The binder, a nanobody, covers a surface of a bacterial DUF7660 domain-containing protein where an acidic, aromatic loop lies beside helices bearing tryptophans and charged side chains.

Target: MDLNDTGAVKNREDLAAYVRALAEESATPPDYWENVDLPRYLEAMSSWIGSMDGWARNQGRELPEQPTWSLVADILRAACVYE

Starting nanobody: QVQLVESGGGLVQAGGSLRLSCTASGYDFKRMNFAWYRQAPGKERELVAAISRRRSITYADSVKGRFTISRDNTKNTVSLQMDSLKPEDTAVYYCNAKFFPKGSPYLQNFWGQGTQVTVSS

Structure prediction before any mutation:
Amino acid sequence: MDLNDTGAVKNREDLAAYVRALAEESATPPDYWENVDLPRYLEAMSSWIGSMDGWARNQGRELPEQPTWSLVADILRAACVYE
Amino acid sequence: QVQLVESGGGLVQAGGSLRLSCTASGYDFKRMNFAWYRQAPGKERELVAAISRRRSITYADSVKGRFTISRDNTKNTVSLQMDSLKPEDTAVYYCNAKFFPKGSPYLQNFWGQGTQVTVSS
């Protein structure tokens, strides 16, 4: 599972595999992870969720009324690196 | 547009030294993670040395003690000092940059064009 290809996450089975891969990476996180403990990860996730409309606008994208599986993966990945 | 430009390659005799340089432009240099890779004819591209935005450093076992990676955030350059060169170090050397743009979950990955290093016996 390529953790940097969140667009490949199309269904709940893909998301489960994505999260499993993310859990494995978190055990020995690469240097580009900013948020390496649970409190920092959740705080970053919350902050990114609160500002993701700005991110979507900058990408020329609309946020869906209901999150897609790939958008959930985007949130999970952003939380690793958002500062 | 992000661009990486390598320089400093050339021909050197075994036991000699070379210093490779990579100048990065097009994004905030301080937020980038850099590496040097090399590829010899008929071989796969391999990691030589990496230096993170936080200055954490990794070396391949084959170059440890002989090569030194560094970064200068003022000059927007990453350097690879190569000492005690051996014929097996002969390869095209590539600068690599990886980063997450601010606010983005999408990893960016860029490569330079490469610079030839040839170590003669």
């Amino acid at each position: 599972m390529d953790l940097n290809d969140t667009g490949a996450v199309k269904n709940r089975e893909d998301l489960a595999a994505y999260v499993r891969a993310l859990a494995e990476e978190s055990a020995t996180p690469p240097d580009y992870w900013e948020n390496v403990d649970l409190p920092r990860y959740l705080e970053a996730m919350s902050s990114w969720i609160g500002s993701m409309d700005g991110w979507a606008r900058n990408q020329g994208r609309e946020l869906p009324e209901q999150p897609t599986w790939s958008l959930v993966a985007d949130i999970l990945r952003a939380a690793c690196v958002y500062e | 547009q992000v661009q990486l430009v390598e320089s400093g390659g050339g021909l050197v005799q075994a036991g000699g030294s070379l210093r490779l340089s990579c100048t990065a432009s097009g994004y905030d240099f301080k937020r980038m993670n850099f590496a040097w890779y090399r590829q010899a004819p008929g071989k796969e591209r391999e990691l030589v040395a990496a230096i993170s935005r936080r200055r954490s450093i990794t070396y391949a076992d084959s170059v440890k003690g002989r090569f030194t990676i560094s970064r200068d955030n003022t000059k927007n350059t990453v350097s690879l000092q190569m000492d005690s060169l051996k014929p097996e170090d002969t390869a095209v050397y590539y600068c690599n940059a990886k980063f997450f743009p601010k606010g983005s979950p999408y990893l960016q990955n860029f490569w330079g064009q490469g610079t030839q290093v040839t170590v003669s016996s």

Structures and outcomes alike are computed: each edit's effect is inferred from a predicted interface, not measured. Residues are numbered sequentially along each chain, not by an antibody scheme, and belong to the binder unless called the target's. The parent is the best design so far.

## Mutant 1

The edits are p.Arg31Tyr + p.Ser52Val + p.Ser104Asp. Arg31 (CDR1) forms a salt bridge with target Glu83, Ser52 (CDR2) rests against target Asp31, and Ser104 (CDR3) grazes target Trp55 and Val81. Are they worth keeping?

Result: No, predicted binding declines, and no reliable pose emerges. Losing the salt bridge or crowding target Asp31 could be responsible, but the edits cannot be separated.

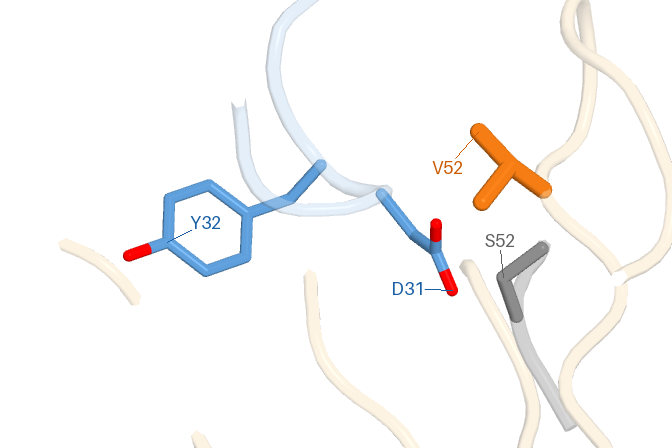
The p.Ser52Val edit near target Asp31 and Tyr32, with the old side chain gray, the new one orange and target residues blue. Dashes in these pictures mark polar contacts in a single prediction; the discussion ignores those that don't recur across predictions.

## Mutant 2

In CDR1, p.Asn33Asp changes a residue that just brushes target Tyr32. Where does this mutant stand relative to the parent?

Result: Ahead in predicted binding, so it becomes the parent. Asp33 still only brushes the tyrosine, but CDR2 shifts: Ser52 hydrogen-bonds to target Asp31, Arg54 packs against that aspartate, and Arg53 meets target Tyr32. Arg53 loses its salt bridge to target Glu83, and Ser56 its hydrogen bond to target Asp31. The benefit appears indirect.

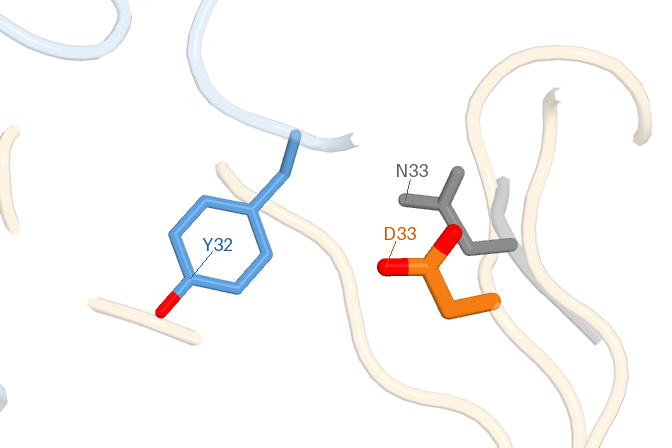
The p.Asn33Asp edit beside target Tyr32.

## Mutant 3

Take p.Ser52His + p.Phe100Val + p.Gly103Leu. Ser52 hydrogen-bonds to target Asp31. In CDR3, Phe100 lies against target Tyr32 and Val81, and the Gly103 backbone bonds to target Trp48. What happens to the complex?

Result: It is predicted to weaken greatly, with no dependable pose. Both loops change together, so no single cause can be assigned.

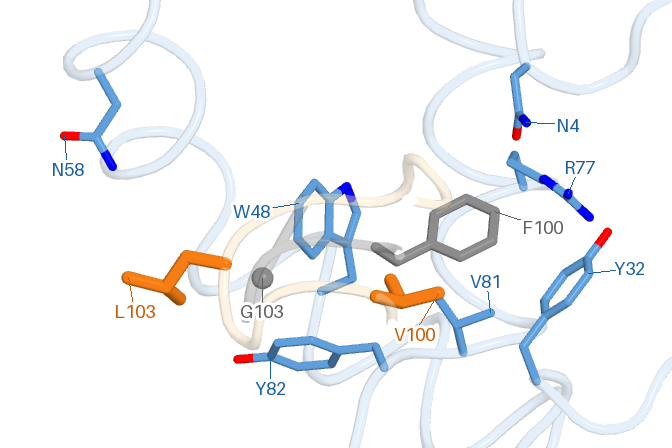
The p.Phe100Val + p.Gly103Leu edits, with target residues including Tyr32, Trp48 and Val81.

## Mutant 4

The edit p.Arg53Gly removes a CDR2 side chain that leans on target Tyr32. Would adopting it help?

Result: No, predicted binding falls sharply and the pose becomes uncertain. Arginine probably supplies both packing surface and a charge suited to the acidic loop; glycine may also loosen the backbone.

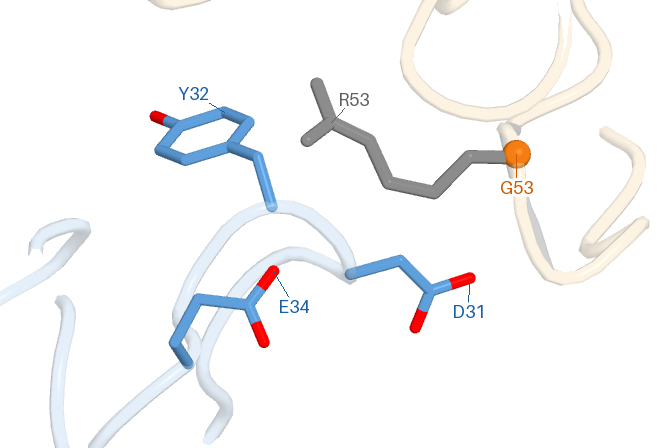
The p.Arg53Gly mutant laid onto the parent's pose, near target Asp31, Tyr32 and Glu34.

## Mutant 5

Leu107, in CDR3, packs against target Asn4. How does p.Leu107Gly compare with the parent?

Result: It is predicted to fall far behind, without a settled pose. One modest contact hardly explains this, so the leucine may also support the shape of CDR3.

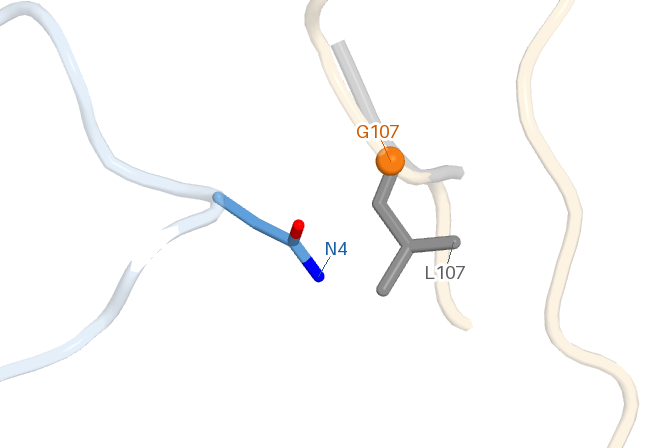
The p.Leu107Gly edit beside target Asn4.

## Mutant 6

Consider p.Arg54Lys + p.Ser56Pro + p.Phe100Tyr. Arg54 hydrogen-bonds to the backbone of target Asp31 and Trp33, Ser56 skims target Asp31, and Phe100 contacts target Tyr32 and Val81. What do these edits do to the complex?

Result: They weaken it severely in the prediction, leaving no trustworthy pose. Lysine offers fewer hydrogen-bond donors, proline lacks a backbone NH, and tyrosine adds a polar hydroxyl; any could contribute.

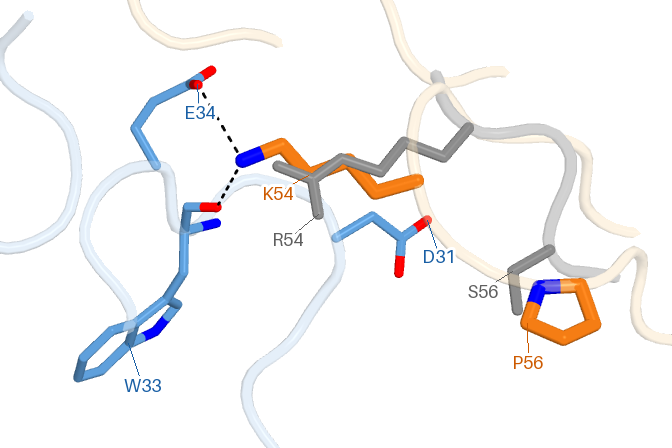
The p.Arg54Lys + p.Ser56Pro edits near target Asp31, Trp33 and Glu34.

## Mutant 7

In p.Arg53Leu + p.Ser56Asn + p.Gly103Ser, the outgoing residues respectively pack against target Tyr32, graze target Asp31 and bond through the backbone to target Trp48. Is the set worth adopting?

Result: No, modelled binding drops steeply and no clear pose is found. Losing Arg53 is a plausible cause, given mutant 4, though it is not isolated here.

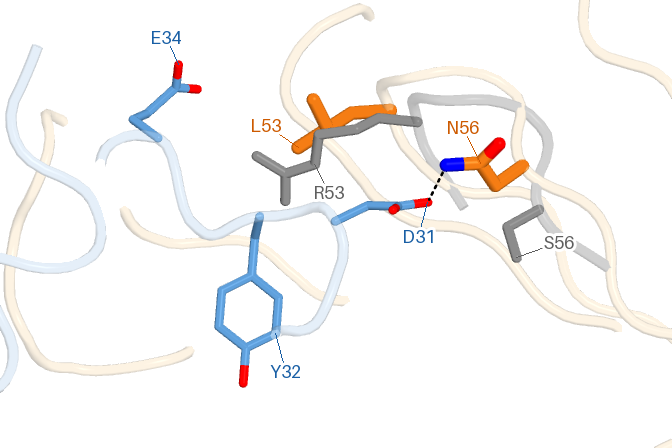
The p.Arg53Leu + p.Ser56Asn edits near target Asp31, Tyr32 and Glu34.

## Mutant 8

The edit p.Ser52Gly deletes a side chain that touches and hydrogen-bonds to target Asp31. Where does the mutant rank?

Result: Ahead in the prediction, and it is the new parent. Gly52 scarcely meets target Asp31, but the backbones of Arg53, Arg54 and Arg55 now all bond to it. Removing the serine seemingly lets the loop close around the carboxylate.

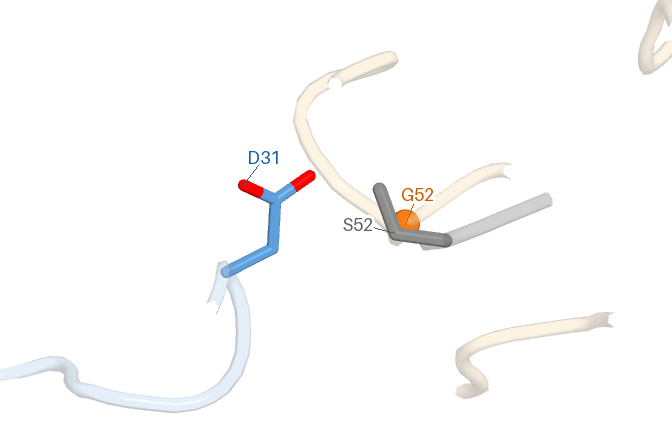
The p.Ser52Gly edit beside target Asp31.

## Mutant 9

Take p.Arg54Trp + p.Phe100Trp + p.Leu107Tyr. Arg54 bonds to target Asp31 and Trp33 and pairs with target Glu34. Phe100 contacts target Tyr32, Arg77 and Val81, and Leu107 meets target Asn4. How is the complex affected?

Result: It is predicted to be much weaker, with no credible pose. Tryptophan cannot form Arg54's salt bridge, and the larger rings may crowd CDR3.

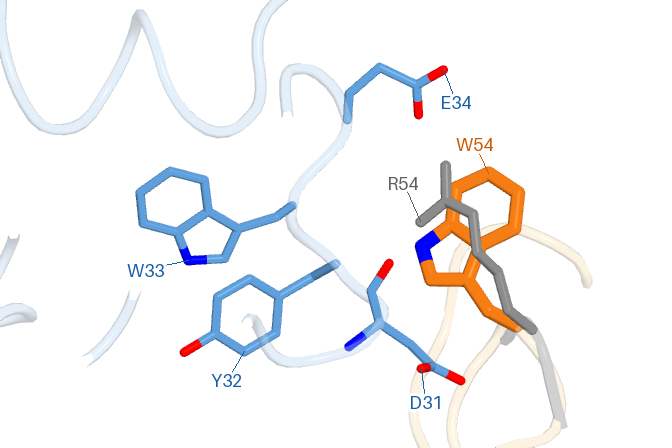
The p.Arg54Trp edit, with the mutant laid onto the parent's pose, by target Asp31, Tyr32, Trp33 and Glu34.

## Mutant 10

Gly52 lies just within reach of target Asp31. Would p.Gly52Arg be worth keeping?

Result: No, predicted binding declines drastically and the pose is unresolved. Despite its complementary charge, arginine probably obstructs the backbone's approach to the aspartate, consistent with glycine outdoing serine.

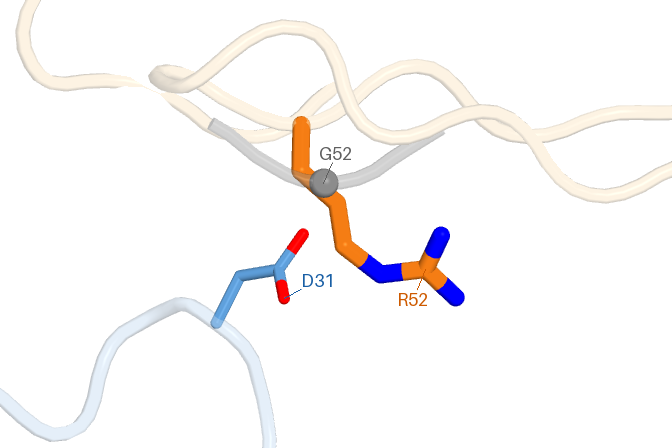
The p.Gly52Arg edit beside target Asp31.

## Mutant 11

The edit p.Gly103Phe replaces the residue whose backbone bonds to target Trp48. Where does this leave the design?

Result: About level in predicted binding; the parent stays. Phe103 packs against target Tyr82 in place of that bond, Leu107 reaches target Tyr32, and Tyr106 loses a hydrogen bond to target Arg61. Gains and losses apparently cancel, so bulk at 103 is unlikely by itself to explain mutants 3 and 7.

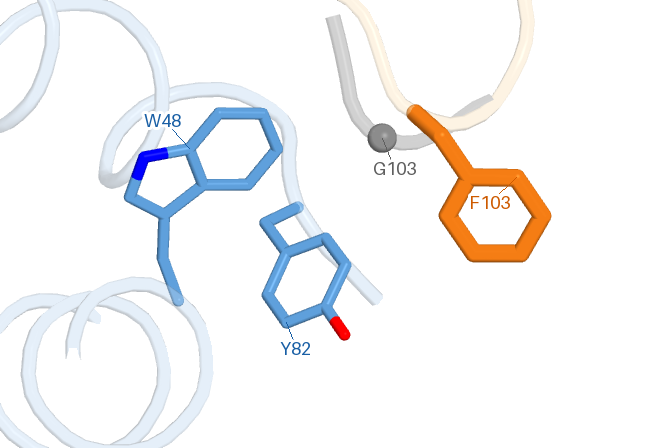
The p.Gly103Phe edit with target Trp48 and Tyr82.

## Mutant 12

Consider p.Ser56Asp + p.Phe100Ile + p.Tyr106Asn. The Ser56 backbone bonds to target Asp31, and Phe100 sits against target Tyr32, Arg77 and Val81. Tyr106 packs against target Trp55 and Asp74 and hydrogen-bonds to target Arg61 and Asp74. What becomes of the complex?

Result: It is predicted to weaken markedly, and no firm pose remains. Repulsion between aspartates and the loss of two aromatic rings are all possible causes.

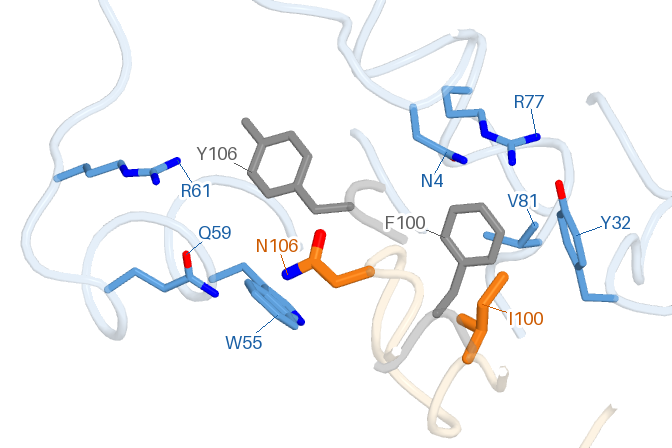
The p.Tyr106Asn + p.Phe100Ile edits, with target residues including Tyr32, Trp55, Arg61 and Val81.

## Mutant 13

The edits are p.Arg55Gly + p.Ser56Thr + p.Gln108Ser. Arg55 and Ser56 bond to target Asp31 through their backbones, while Gln108 (CDR3) has no lasting target contact. Should they be kept?

Result: Yes, predicted binding improves, and all three carry forward. Both backbone bonds survive, Thr56 adds a side-chain hydrogen bond to target Asp31, and Ser108 stays clear. The added bond may help, but no edit is tested alone.

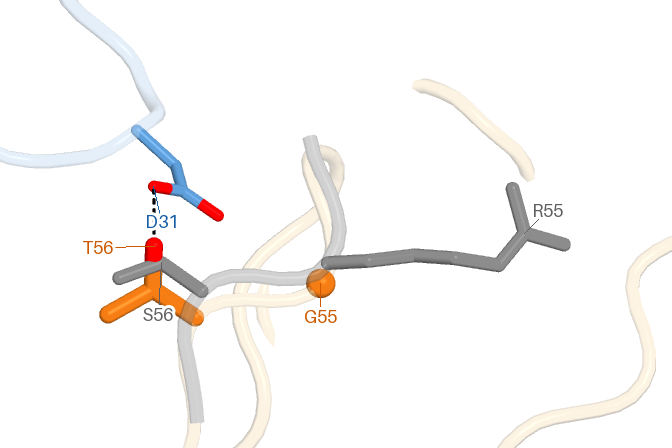
The p.Ser56Thr + p.Arg55Gly edits beside target Asp31.

## Mutant 14

Here p.Phe100Val alone replaces the ring that contacts target Tyr32, Arg77 and Val81. How does the mutant rank against the parent?

Result: Behind, as modelled. Val100 keeps target Tyr32 and Val81 but misses target Arg77. Pro105 and Tyr106 stop packing against target Asp74, Tyr106 loses its bond to target Arg61, and Asp33 nears the like-charged target Asp31. New Leu107 contacts with target Asn4 and Tyr32 do not compensate. The ring probably helps seat CDR3 on the helices.

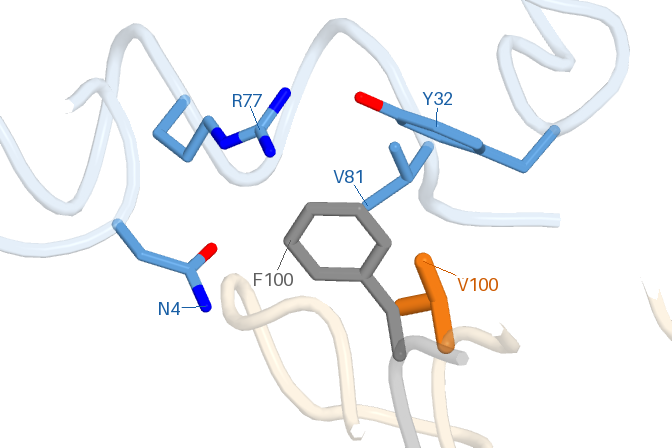
The p.Phe100Val edit with target Asn4, Tyr32, Arg77 and Val81.

## Mutant 15

The set p.Met32Ile + p.Lys98Tyr + p.Lys102Arg changes one CDR1 and two CDR3 residues, none in steady contact with the target. What does it do to the complex?

Result: It strengthens it greatly in the prediction, and this mutant becomes the parent. Tyr98 packs against target Tyr32, while Ile32 and Arg102 make no lasting contact. The gain comes despite Asp33 lying near target Asp31. Aromatic packing is a likely contributor, although the other edits could help shape the loops.

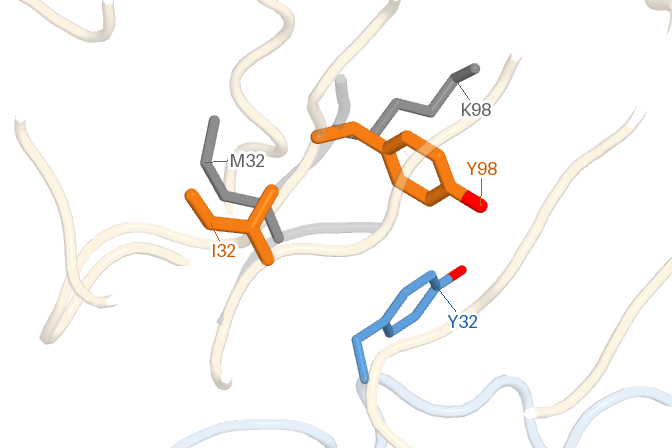
The p.Lys98Tyr + p.Met32Ile edits with target Tyr32.

## Mutant 16

Take p.Arg54Ser + p.Gly55Lys + p.Phe100Ile. Arg54 engages target Asp31, Trp33 and Glu34, the Gly55 backbone bonds to target Asp31, and Phe100 spans target Tyr32, Arg77 and Val81. Would these edits be worth adopting?

Result: No, computed binding deteriorates badly, with no convincing pose. The missing Arg54 and Phe100 are likelier causes than Lys55, since position 55 earlier accommodates arginine.

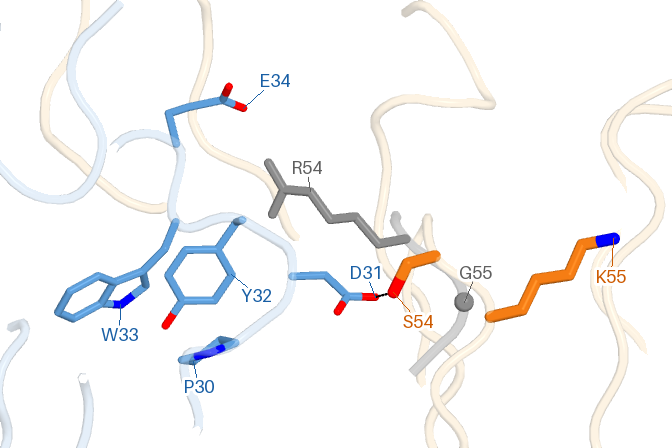
The p.Arg54Ser + p.Gly55Lys edits beside the target loop from Pro30 to Glu34.

## Mutant 17

In p.Gly52Asn + p.Arg54Leu + p.Phe100Asn, the outgoing residues respectively graze target Asp31, grip target Asp31, Trp33 and Glu34, and pack against target Tyr32, Arg77 and Val81. Where does the mutant stand?

Result: Far behind in the prediction, with no secure pose. Filling the space at 52, removing the charge at 54 and losing the ring at 100 could each hurt.

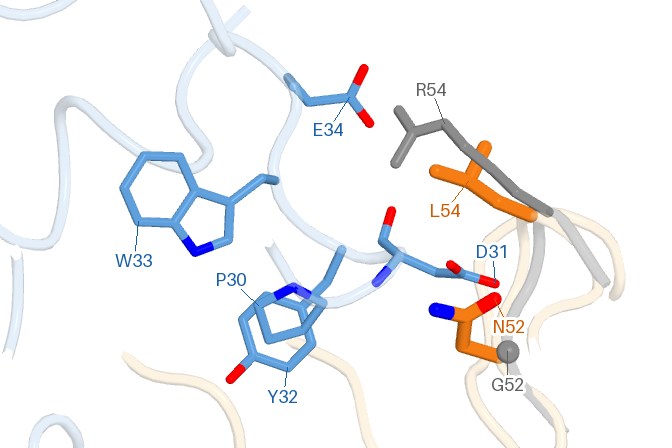
The p.Arg54Leu + p.Gly52Asn edits, with the mutant laid onto the parent's pose, by target Pro30 to Glu34.

## Mutant 18

Consider p.Arg54Lys + p.Tyr98Thr + p.Tyr106Leu. Arg54 holds target Asp31, Trp33 and Glu34, Tyr98 rests on target Tyr32, and Tyr106 contacts target Trp55, Arg61 and Asp74. How does the complex respond?

Result: It is predicted to weaken greatly. Lys54 still touches target Asp31 and Trp33 but loses the salt bridge to target Glu34 and the bond to the target Asp31 backbone. Thr98 makes no steady contact, and Leu106 keeps only target Trp55. The losses probably add up, in unknown shares.

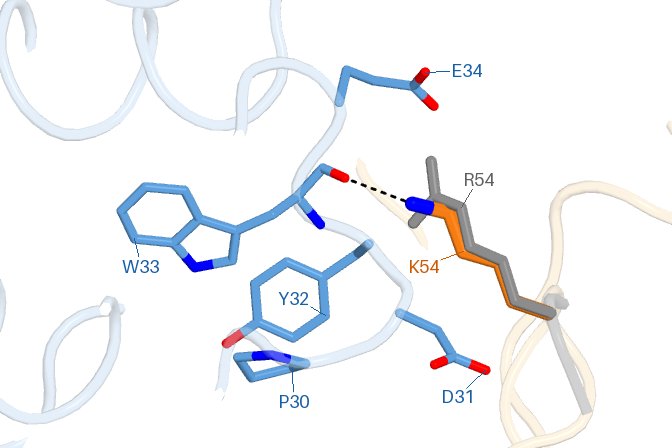
The p.Arg54Lys edit beside the target loop from Pro30 to Glu34.

## What the target asks of a binder

The best design is mutant 15, which also inherits the edits of mutants 2, 8 and 13. Its modelled interface is confident, and its predicted binding far exceeds that of the start.

Final nanobody: QVQLVESGGGLVQAGGSLRLSCTASGYDFKRIDFAWYRQAPGKERELVAAIGRRGTITYADSVKGRFTISRDNTKNTVSLQMDSLKPEDTAVYYCNAYFFPRGSPYLSNFWGQGTQVTVSS

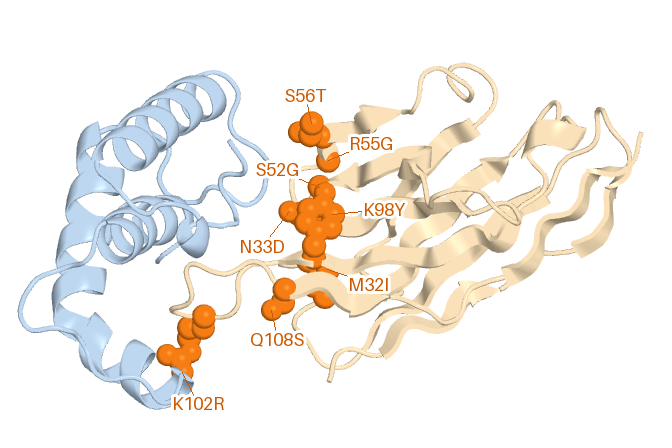
The whole final complex, target pale blue and binder pale orange, with side chains that differ from the start as orange spheres.

At the target's acidic loop, the predictions favor a CDR2 that cups target Asp31 with backbone hydrogen bonds from positions 53 to 56. Glycine at 52 appears to make room, and Thr56 adds a hydroxyl. They favor arginine at 53, against target Tyr32, and at 54, reaching target Trp33 and Glu34, though Arg54 is only ever replaced alongside other edits. In CDR1, Asp33 is preferred to asparagine, apparently indirectly, and Arg31 pairs with target Glu83.

In CDR3, they favor aromatic rings: Tyr98 on target Tyr32, Phe100 across target Tyr32, Arg77 and Val81, and Tyr106 against target Trp55 while bonding to target Arg61 and Asp74. Pro105, never varied, nestles against target Trp48, Trp55 and the helix bearing Asp74, and Leu107 meets target Asn4. Position 103 accepts glycine or phenylalanine.

The clearest things to avoid, on these predictions, are bulk at 52, stripping the side chain from 53 or 107, and shrinking Phe100. Combinations that remove Arg54 or Tyr106 also consistently fare poorly.